Designing a nanobody against a recombinase domain-containing protein

Target, from Desulfobacteraceae bacterium IS3: MTEKRTDILLDDIKNNLLKIKEYRDMGIPVRKLREYTLPIKNDLKEWILDQRSQNISYQKIEAKLHQEGVLTLSGKRKWDSRTICKIEKGKVLK

Starting nanobody: QVQLVESGGGLVQAGGSLRLSCAASGSDISRYDMGWYRQAPGKQREVVATSKTGGGTDYADSVKGRFTISRDNDKNTVDLQMNNLKPEDTADYYCRAIRTTGRGGELDYWGQGTQVTVSS

Structure prediction before any mutation:
């Protein structure tokens, strides 16, 4: 993936998670929010795999997500490396 | 912020042509089904043309053979070439980007629209 395409993908992920937070704040049911989140989780996995293929550590990925203001899949501002690793490996998040 | 900005609308005589363009920012349109919609005064908004992520296109019967949707994922744009325009094509034209879940849920974004007026 080119550097320009990688930046566009992260910006897309960021804006979709902001949109999902707006839906959550409007009272959209949790089951609907999970449906909206699934394709974004897959996009985030793709982005994380691209970063990892360049030998970028989970710690640096976490820092980048914070720097860019990317919300977590549950709408929080704080990422942790465990969650990033789970997304990379396609594991279920709780 | 995701933005879809339409351009290229205007006044044209029947039989003429216009090319509408939708420039996306804050999104990666390669991951979206893209569409052009229109709404004439007093009517419901209707789909005109769609461009699916997989490459398929579809058109309303009223515009088949006259309109062509095209996308450029590298430029992050989607265009609508409109030929042989008719007064019935007069409407506000809107760009839409749709990320579906496959279960009926969807994330979508709309542009503000561009006016097309076809005079006889």
């Amino acid at each position: 993936m080119t550097e320009k395409r990688t930046d566009i993908l992260l910006d897309d992920i960021k804006n979709n998670l902001l949109k999902i937070k707006e839906y959550r704040d409007m009272g959209i049911p949790v089951r609907k929010l999970r449906e909206y989140t699934l394709p974004i989780k897959n996009d985030l996995k793709e982005w994380i795999l691209d970063q990892r293929s360049q030998n970028i550590s989970y710690q640096k990925i976490e820092a980048k997500l914070h720097q860019e203001g990317v919300l977590t899949l549950s709408g929080k501002r704080k990422w942790d490396s465990r969650t990033i690793c789970k997304i990379e490996k396609g594991k279920v998040l709780k | 912020q995701v933005q879809l900005v339409e351009s290229g609308g205007g006044l044209v005589q029947a039989g003429g042509s216009l090319r509408l363009s939708c420039a996306a920012s804050g999104s990666d349109i390669s991951r979206y089904d893209m569409g052009w919609y229109r709404q004439a005064p007093g009517k419901q908004r209707e789909v005109v043309a769609t461009s699916k992520t997989g490459g398929g296109t579809d058109y309303a019967d009223s515009v088949k053979g006259r309109f062509t949707i095209s996308r450029d994922n590298d430029k992050n744009t989607v265009d609508l070439q409109m030929n042989n325009l008719k007064p019935e094509d007069t409407a506000d034209y809107y760009c839409r980007a749709i990320r579906t879940t496959g279960r009926g849920g969807e994330l979508d974004y709309w542009g503000q629209g561009t006016q097309v007026t076809v005079s006889s």

The site is helical and mixes charged and nonpolar side chains. The nanobody's CDR1 loop lies against target R5, I8, L9, D12, N15 and N16 and reaches the acidic D43 and E46. CDR3 meets target N16, I20, Y23, E35, Y36, I40 and D43. Numbering is sequential along each chain, and all mutations are in the nanobody. Each variant is compared with the template, the best design so far. All structures and effects come from comparing computed models of the complex, and none is measured.

What does G26→S + Y32→W do in CDR1? It is predicted to destabilize the complex greatly. In the template, the G26 backbone hydrogen-bonds to target N15, and Y32 to target D12 and N16. Tryptophan is larger and lacks tyrosine's hydroxyl, so it may fit this polar spot poorly, but the variant has no reliable binding mode to inspect.

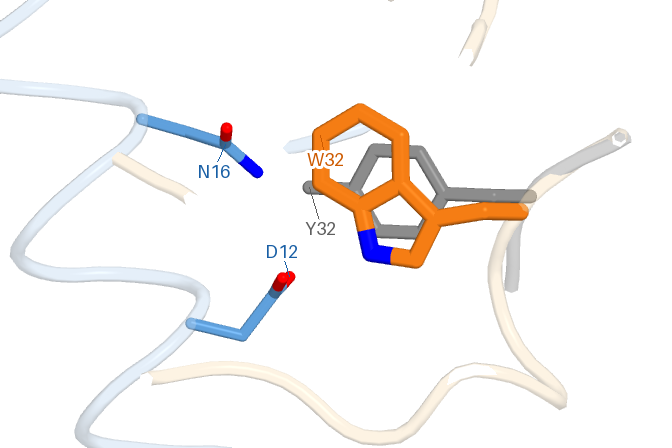
Y32→W laid onto the template's pose near target D12 and N16, with the old side chain gray, the new one orange and target residues blue. In every panel, a dashed line is a polar contact in that particular model; some don't hold up in repeat predictions, and the text doesn't count them.

How does S30→W + Y32→N fare? Predicted affinity is much lower, and the nanobody's position becomes uncertain. Tryptophan replaces the small hydroxyl that bonds to target R5. Asparagine is polar but probably too short to reach D12 and N16 as tyrosine does.

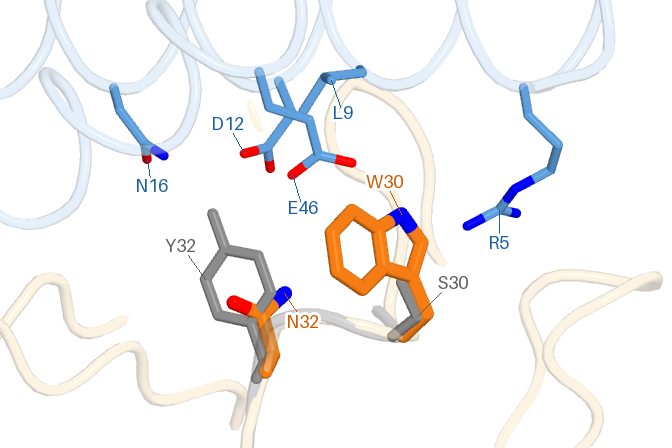
S30→W + Y32→N laid onto the template's pose, with target R5, D12 and N16.

What follows from I98→L + L107→I in CDR3? The pair is predicted to stabilize the complex and becomes the template. Position 98 makes no lasting target contact either way. L107 rests against target N16, I20, Y23, Y36 and I40, whereas I107 keeps only N16. Meanwhile, nanobody R99 gains a salt bridge to target D12. A small shift of the loop may favor that pairing enough to outweigh the lost packing.

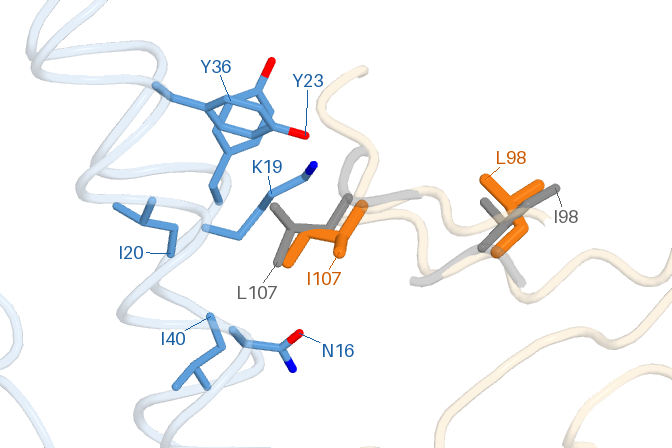
I98→L + L107→I, with target N16, I20, Y23, Y36 and I40.

What is the effect of D28→T + R103→G? Predicted affinity drops sharply, with no dependable pose. D28 sits against target I8 and D12, bonding to D12 through its backbone, while R103 touches target E35 and bonds to the backbone of target K94. Both charges disappear, and either loss could matter.

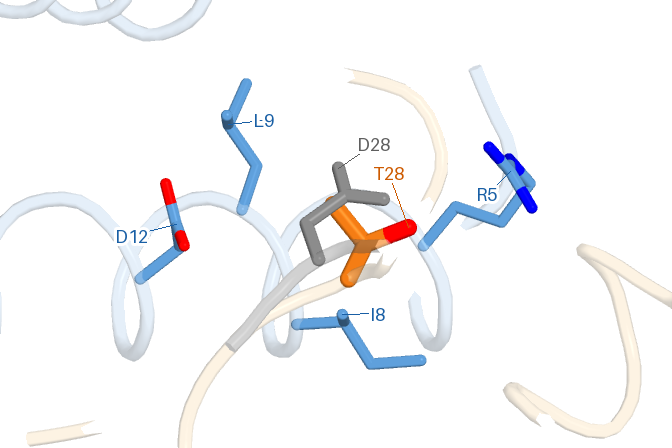
D28→T laid onto the template's pose, with target R5, I8, L9 and D12.

And D28→T + T53→R? This is predicted to destabilize the complex severely, leaving the pose unresolved. T53, in CDR2, has no regular contact to lose. Suspicion falls on the recurring threonine, which lacks aspartate's charge near target R5, though the new arginine could also interfere.

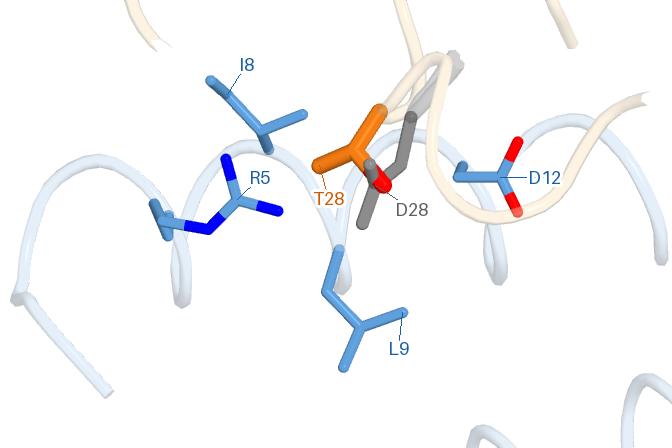
D28→T from this variant laid onto the template's pose, among target R5, I8, L9 and D12.

What does G102→Q + Y109→W bring to CDR3? Predicted affinity is higher, and both mutations are carried forward. W109 gives up tyrosine's hydrogen bond to target N16 but still lies against K19, whose long side chain may suit the broader ring. Position 102 has no persistent contact before or after. Elsewhere, nanobody T101 gains a hydrogen bond to target E35, I107 meets Y36 and framework N76 meets I8, while R99 leaves P39. The gain cannot be assigned to either mutation alone.

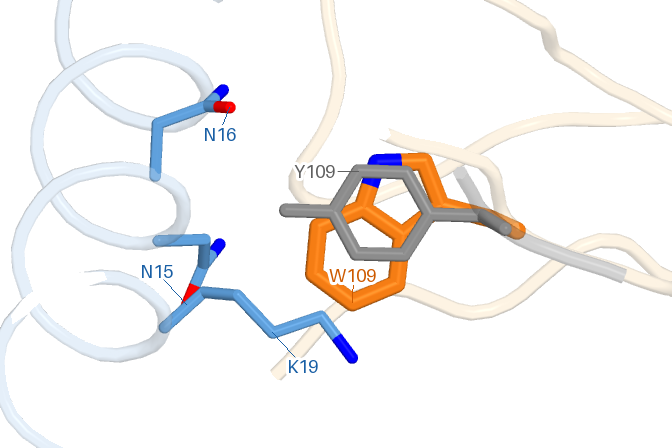
Y109→W, with target N15, N16 and K19.

How does D28→L + G105→E compare? Predicted affinity falls far below the template's, and no clear pose emerges. Here D28 forms a salt bridge with target R5 and nestles against I8, L9 and D12. Leucine might suit the nonpolar neighbors but cannot pair with arginine. Glutamate also puts a negative charge near target E35, which G105 only grazes.

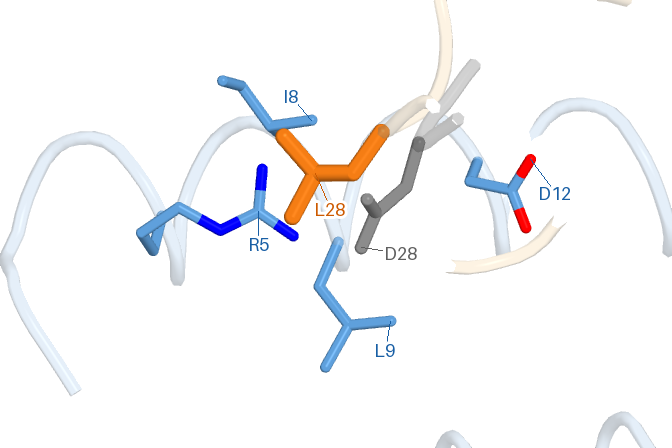
D28→L laid onto the template's pose, with target R5, I8, L9 and D12.

What happens with G26→Y + T101→H? The pair is predicted to destabilize the complex greatly. Y26 keeps the backbone bond to target N15 and adds contact with D11. H101 lies against target L38 and P39 in place of threonine's contacts with E35 and Y36. Nanobody D28 loses target L9 and N76 loses I8, although S27 gains a bond to D12. Larger side chains may unsettle the fit, but these mixed changes do not explain so large a drop.

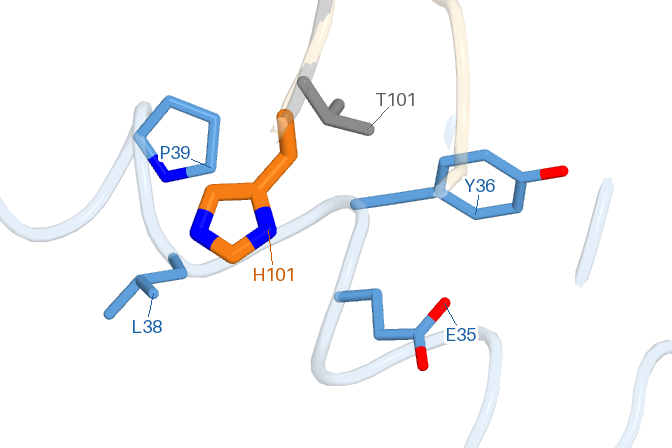
T101→H, with target E35, Y36, L38 and P39.

What about D28→L + G105→R? Predicted affinity is far lower, with no trustworthy pose. Position 105 now carries a charge that should complement target E35, yet the result matches that with glutamate. This points toward the shared loss of D28's salt bridge to R5, though any long side chain at 105 could also be a problem.

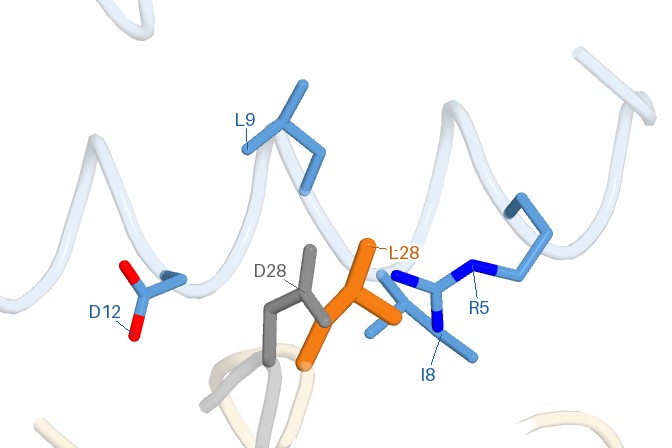
D28→L from this variant laid onto the template's pose, beside target R5, I8, L9 and D12.

What comes of D28→A + Y32→D? It is predicted to destabilize the complex heavily, and the model cannot place the nanobody reliably. Alanine removes the charge facing target R5. Aspartate replaces Y32's ring and hydroxyl with an acid beside target D12, where repulsion is likely.

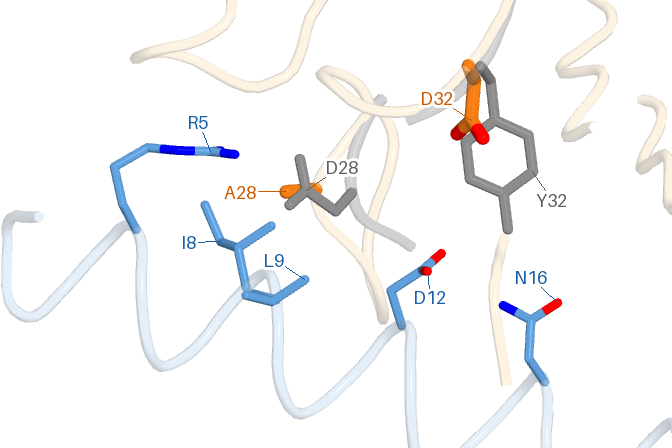
D28→A + Y32→D laid onto the template's pose, with target R5, D12 and N16.

How does the complex respond to R99→N + G105→Y? Predicted affinity is much lower and the pose indeterminate. R99 forms salt bridges with target D12 and D43, which a short, neutral asparagine cannot reproduce. Tyrosine may also crowd target E35 and Y36, where glycine takes almost no room.

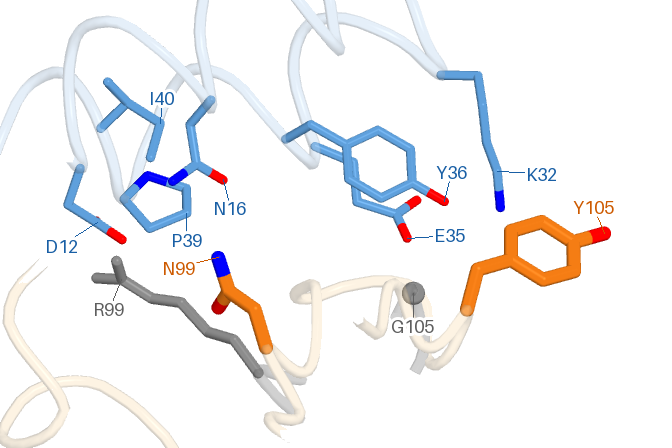
R99→N + G105→Y laid onto the template's pose, with target D12, E35 and Y36.

Where does S27→N + D28→W lead? The variant is predicted to destabilize the complex greatly and has no well-defined binding mode. S27 only brushes target I8 and D12, so the likelier cause is tryptophan at 28. Like threonine, leucine and alanine, it offers target R5 no negative charge.

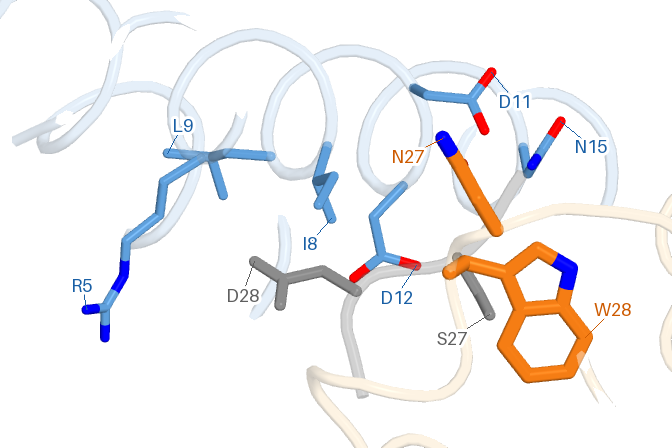
S27→N + D28→W, with target R5, I8, L9 and D12.

What does R31→K + T101→L change? Predicted affinity is higher, and this becomes the template. R31 pairs with target D43 and E46 but also comes close to the positive R5. K31 keeps the salt bridges without that close approach, plausibly easing repulsion. L101 gives up threonine's bond to target E35 and rests on Y36, a suitable partner for a nonpolar side chain. Nanobody E106 gains a backbone bond to target Y23, and I107 trades Y36 for N16.

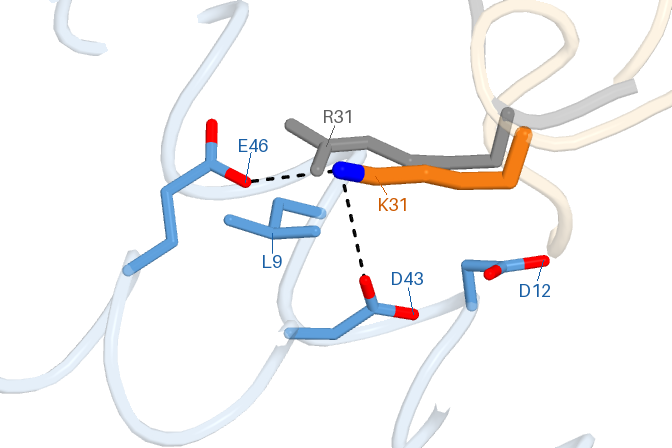
R31→K, with target L9, D12, D43 and E46.

What if both earlier residues return, in L101→T + Q102→G? This is predicted to destabilize the complex greatly. T101 touches target E35 in place of Y36, and G102 loses glutamine's faint contacts with E35, Y36 and L38. Nanobody R103 loses its salt bridge to target E35, and E106 its bond to Y23. L101 and Q102 may together hold CDR3 in a favorable shape.

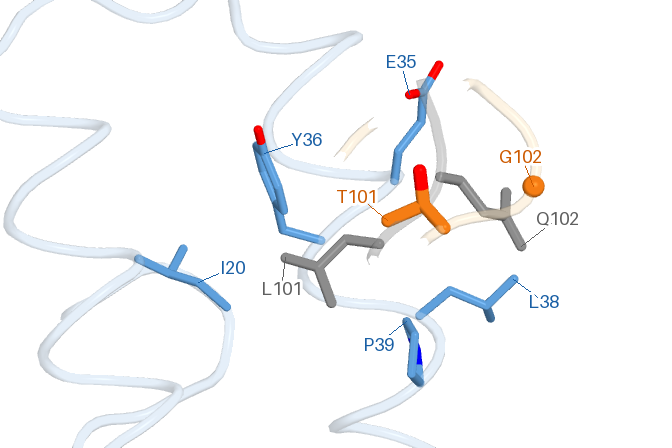
L101→T + Q102→G, with target E35, Y36, L38 and P39.

How does S27→A + G105→S turn out? Predicted affinity is essentially unchanged, so the template stays. A27 skims target I8 and D12 as serine does. S105 hydrogen-bonds to target K32 and E35, while nanobody L101 gains target P39 and I107 gains Y36. However, the links from nanobody R99, R103 and E106 to target D12, E35 and Y23, respectively, disappear. Gains and losses seem to cancel.

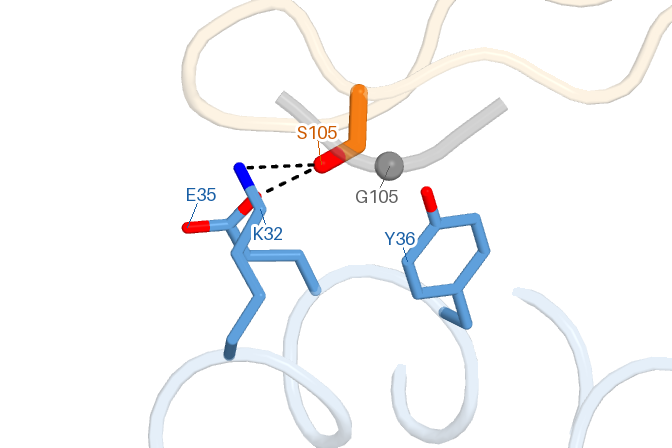
G105→S, with target K32, E35 and Y36.

What results from K31→R + Q102→A? Predicted affinity is lower. R31 keeps the salt bridges to target D43 and E46 but again approaches R5, while A102 settles against target E35. This fits a preference for lysine at 31, although the loss of glutamine could contribute.

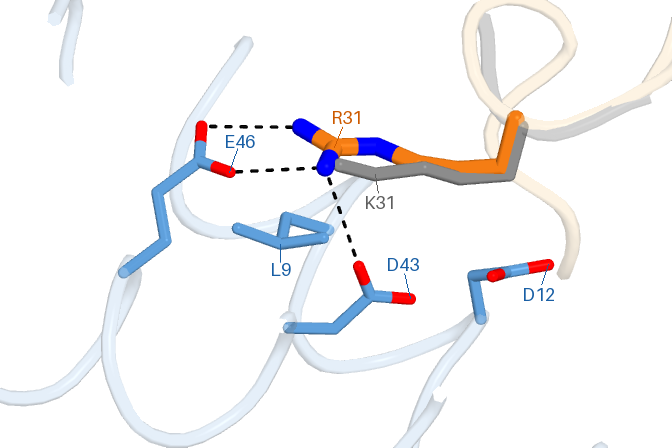
K31→R, with target L9, D12, D43 and E46.

What does S30→G + Y32→W do? It is predicted to destabilize the complex severely, with no convincing pose. Glycine removes the hydroxyl that bonds to target R5, and tryptophan removes the one facing D12 and N16. Tryptophan at 32 has now fared badly alongside different mutations, suggesting that an aromatic ring alone is not enough.

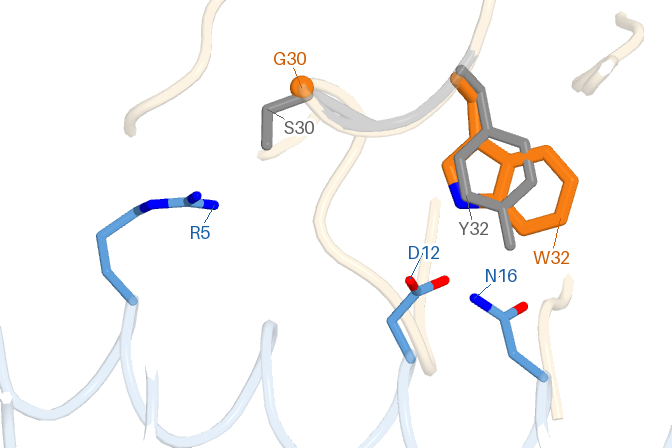
S30→G + Y32→W laid onto the template's pose, with target R5, D12 and N16.

And how does Y32→L + R103→I compare? Predicted affinity is far lower, and the nanobody adopts a different pose. L32 has no sustained target contact, while I103 lies against target K32 without arginine's salt bridge to E35. Losing these polar links may release the original orientation.

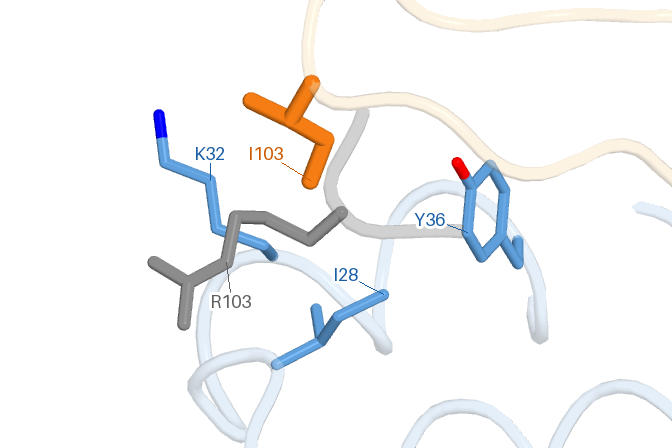
R103→I, with the template laid onto the variant's pose, near target I28, K32 and Y36.

The best design carries R31→K + I98→L + T101→L + G102→Q + L107→I + Y109→W. Its predicted affinity is much higher than that of the starting nanobody, and its interface is modelled with confidence.

Final nanobody: QVQLVESGGGLVQAGGSLRLSCAASGSDISKYDMGWYRQAPGKQREVVATSKTGGGTDYADSVKGRFTISRDNDKNTVDLQMNNLKPEDTADYYCRALRTLQRGGEIDWWGQGTQVTVSS

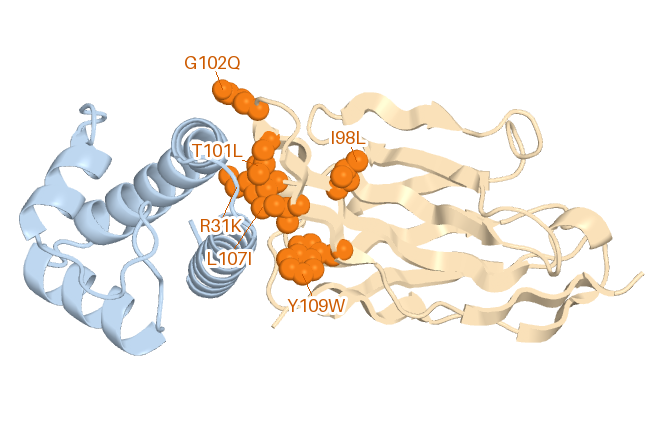
The final complex, with the target pale blue, the nanobody pale orange and the side chains that differ from the start as orange spheres.

The predictions favor a binder that matches this target's charges. In CDR1, that means aspartate at 28 and a small hydroxyl at 30 facing target R5, tyrosine at 32 bonding to D12 and N16, and lysine at 31 pairing with D43 and E46. Glycine at 26 supplies a backbone bond to target N15. In CDR3, they favor arginine at 99 for target D12 and D43 and at 103 for E35. Leucine at 101 against Y36, isoleucine at 107 against N16 and tryptophan at 109 against K19 provide packing, with L98 and Q102 possibly shaping the loop.

The models argue against replacing D28 or Y32, removing the charge at 99 or 103, and placing large side chains at 26 or 105, though serine at 105 appears tolerated. Because the mutations come in pairs, these preferences are inferred, with the most consistent support at 28 and 32.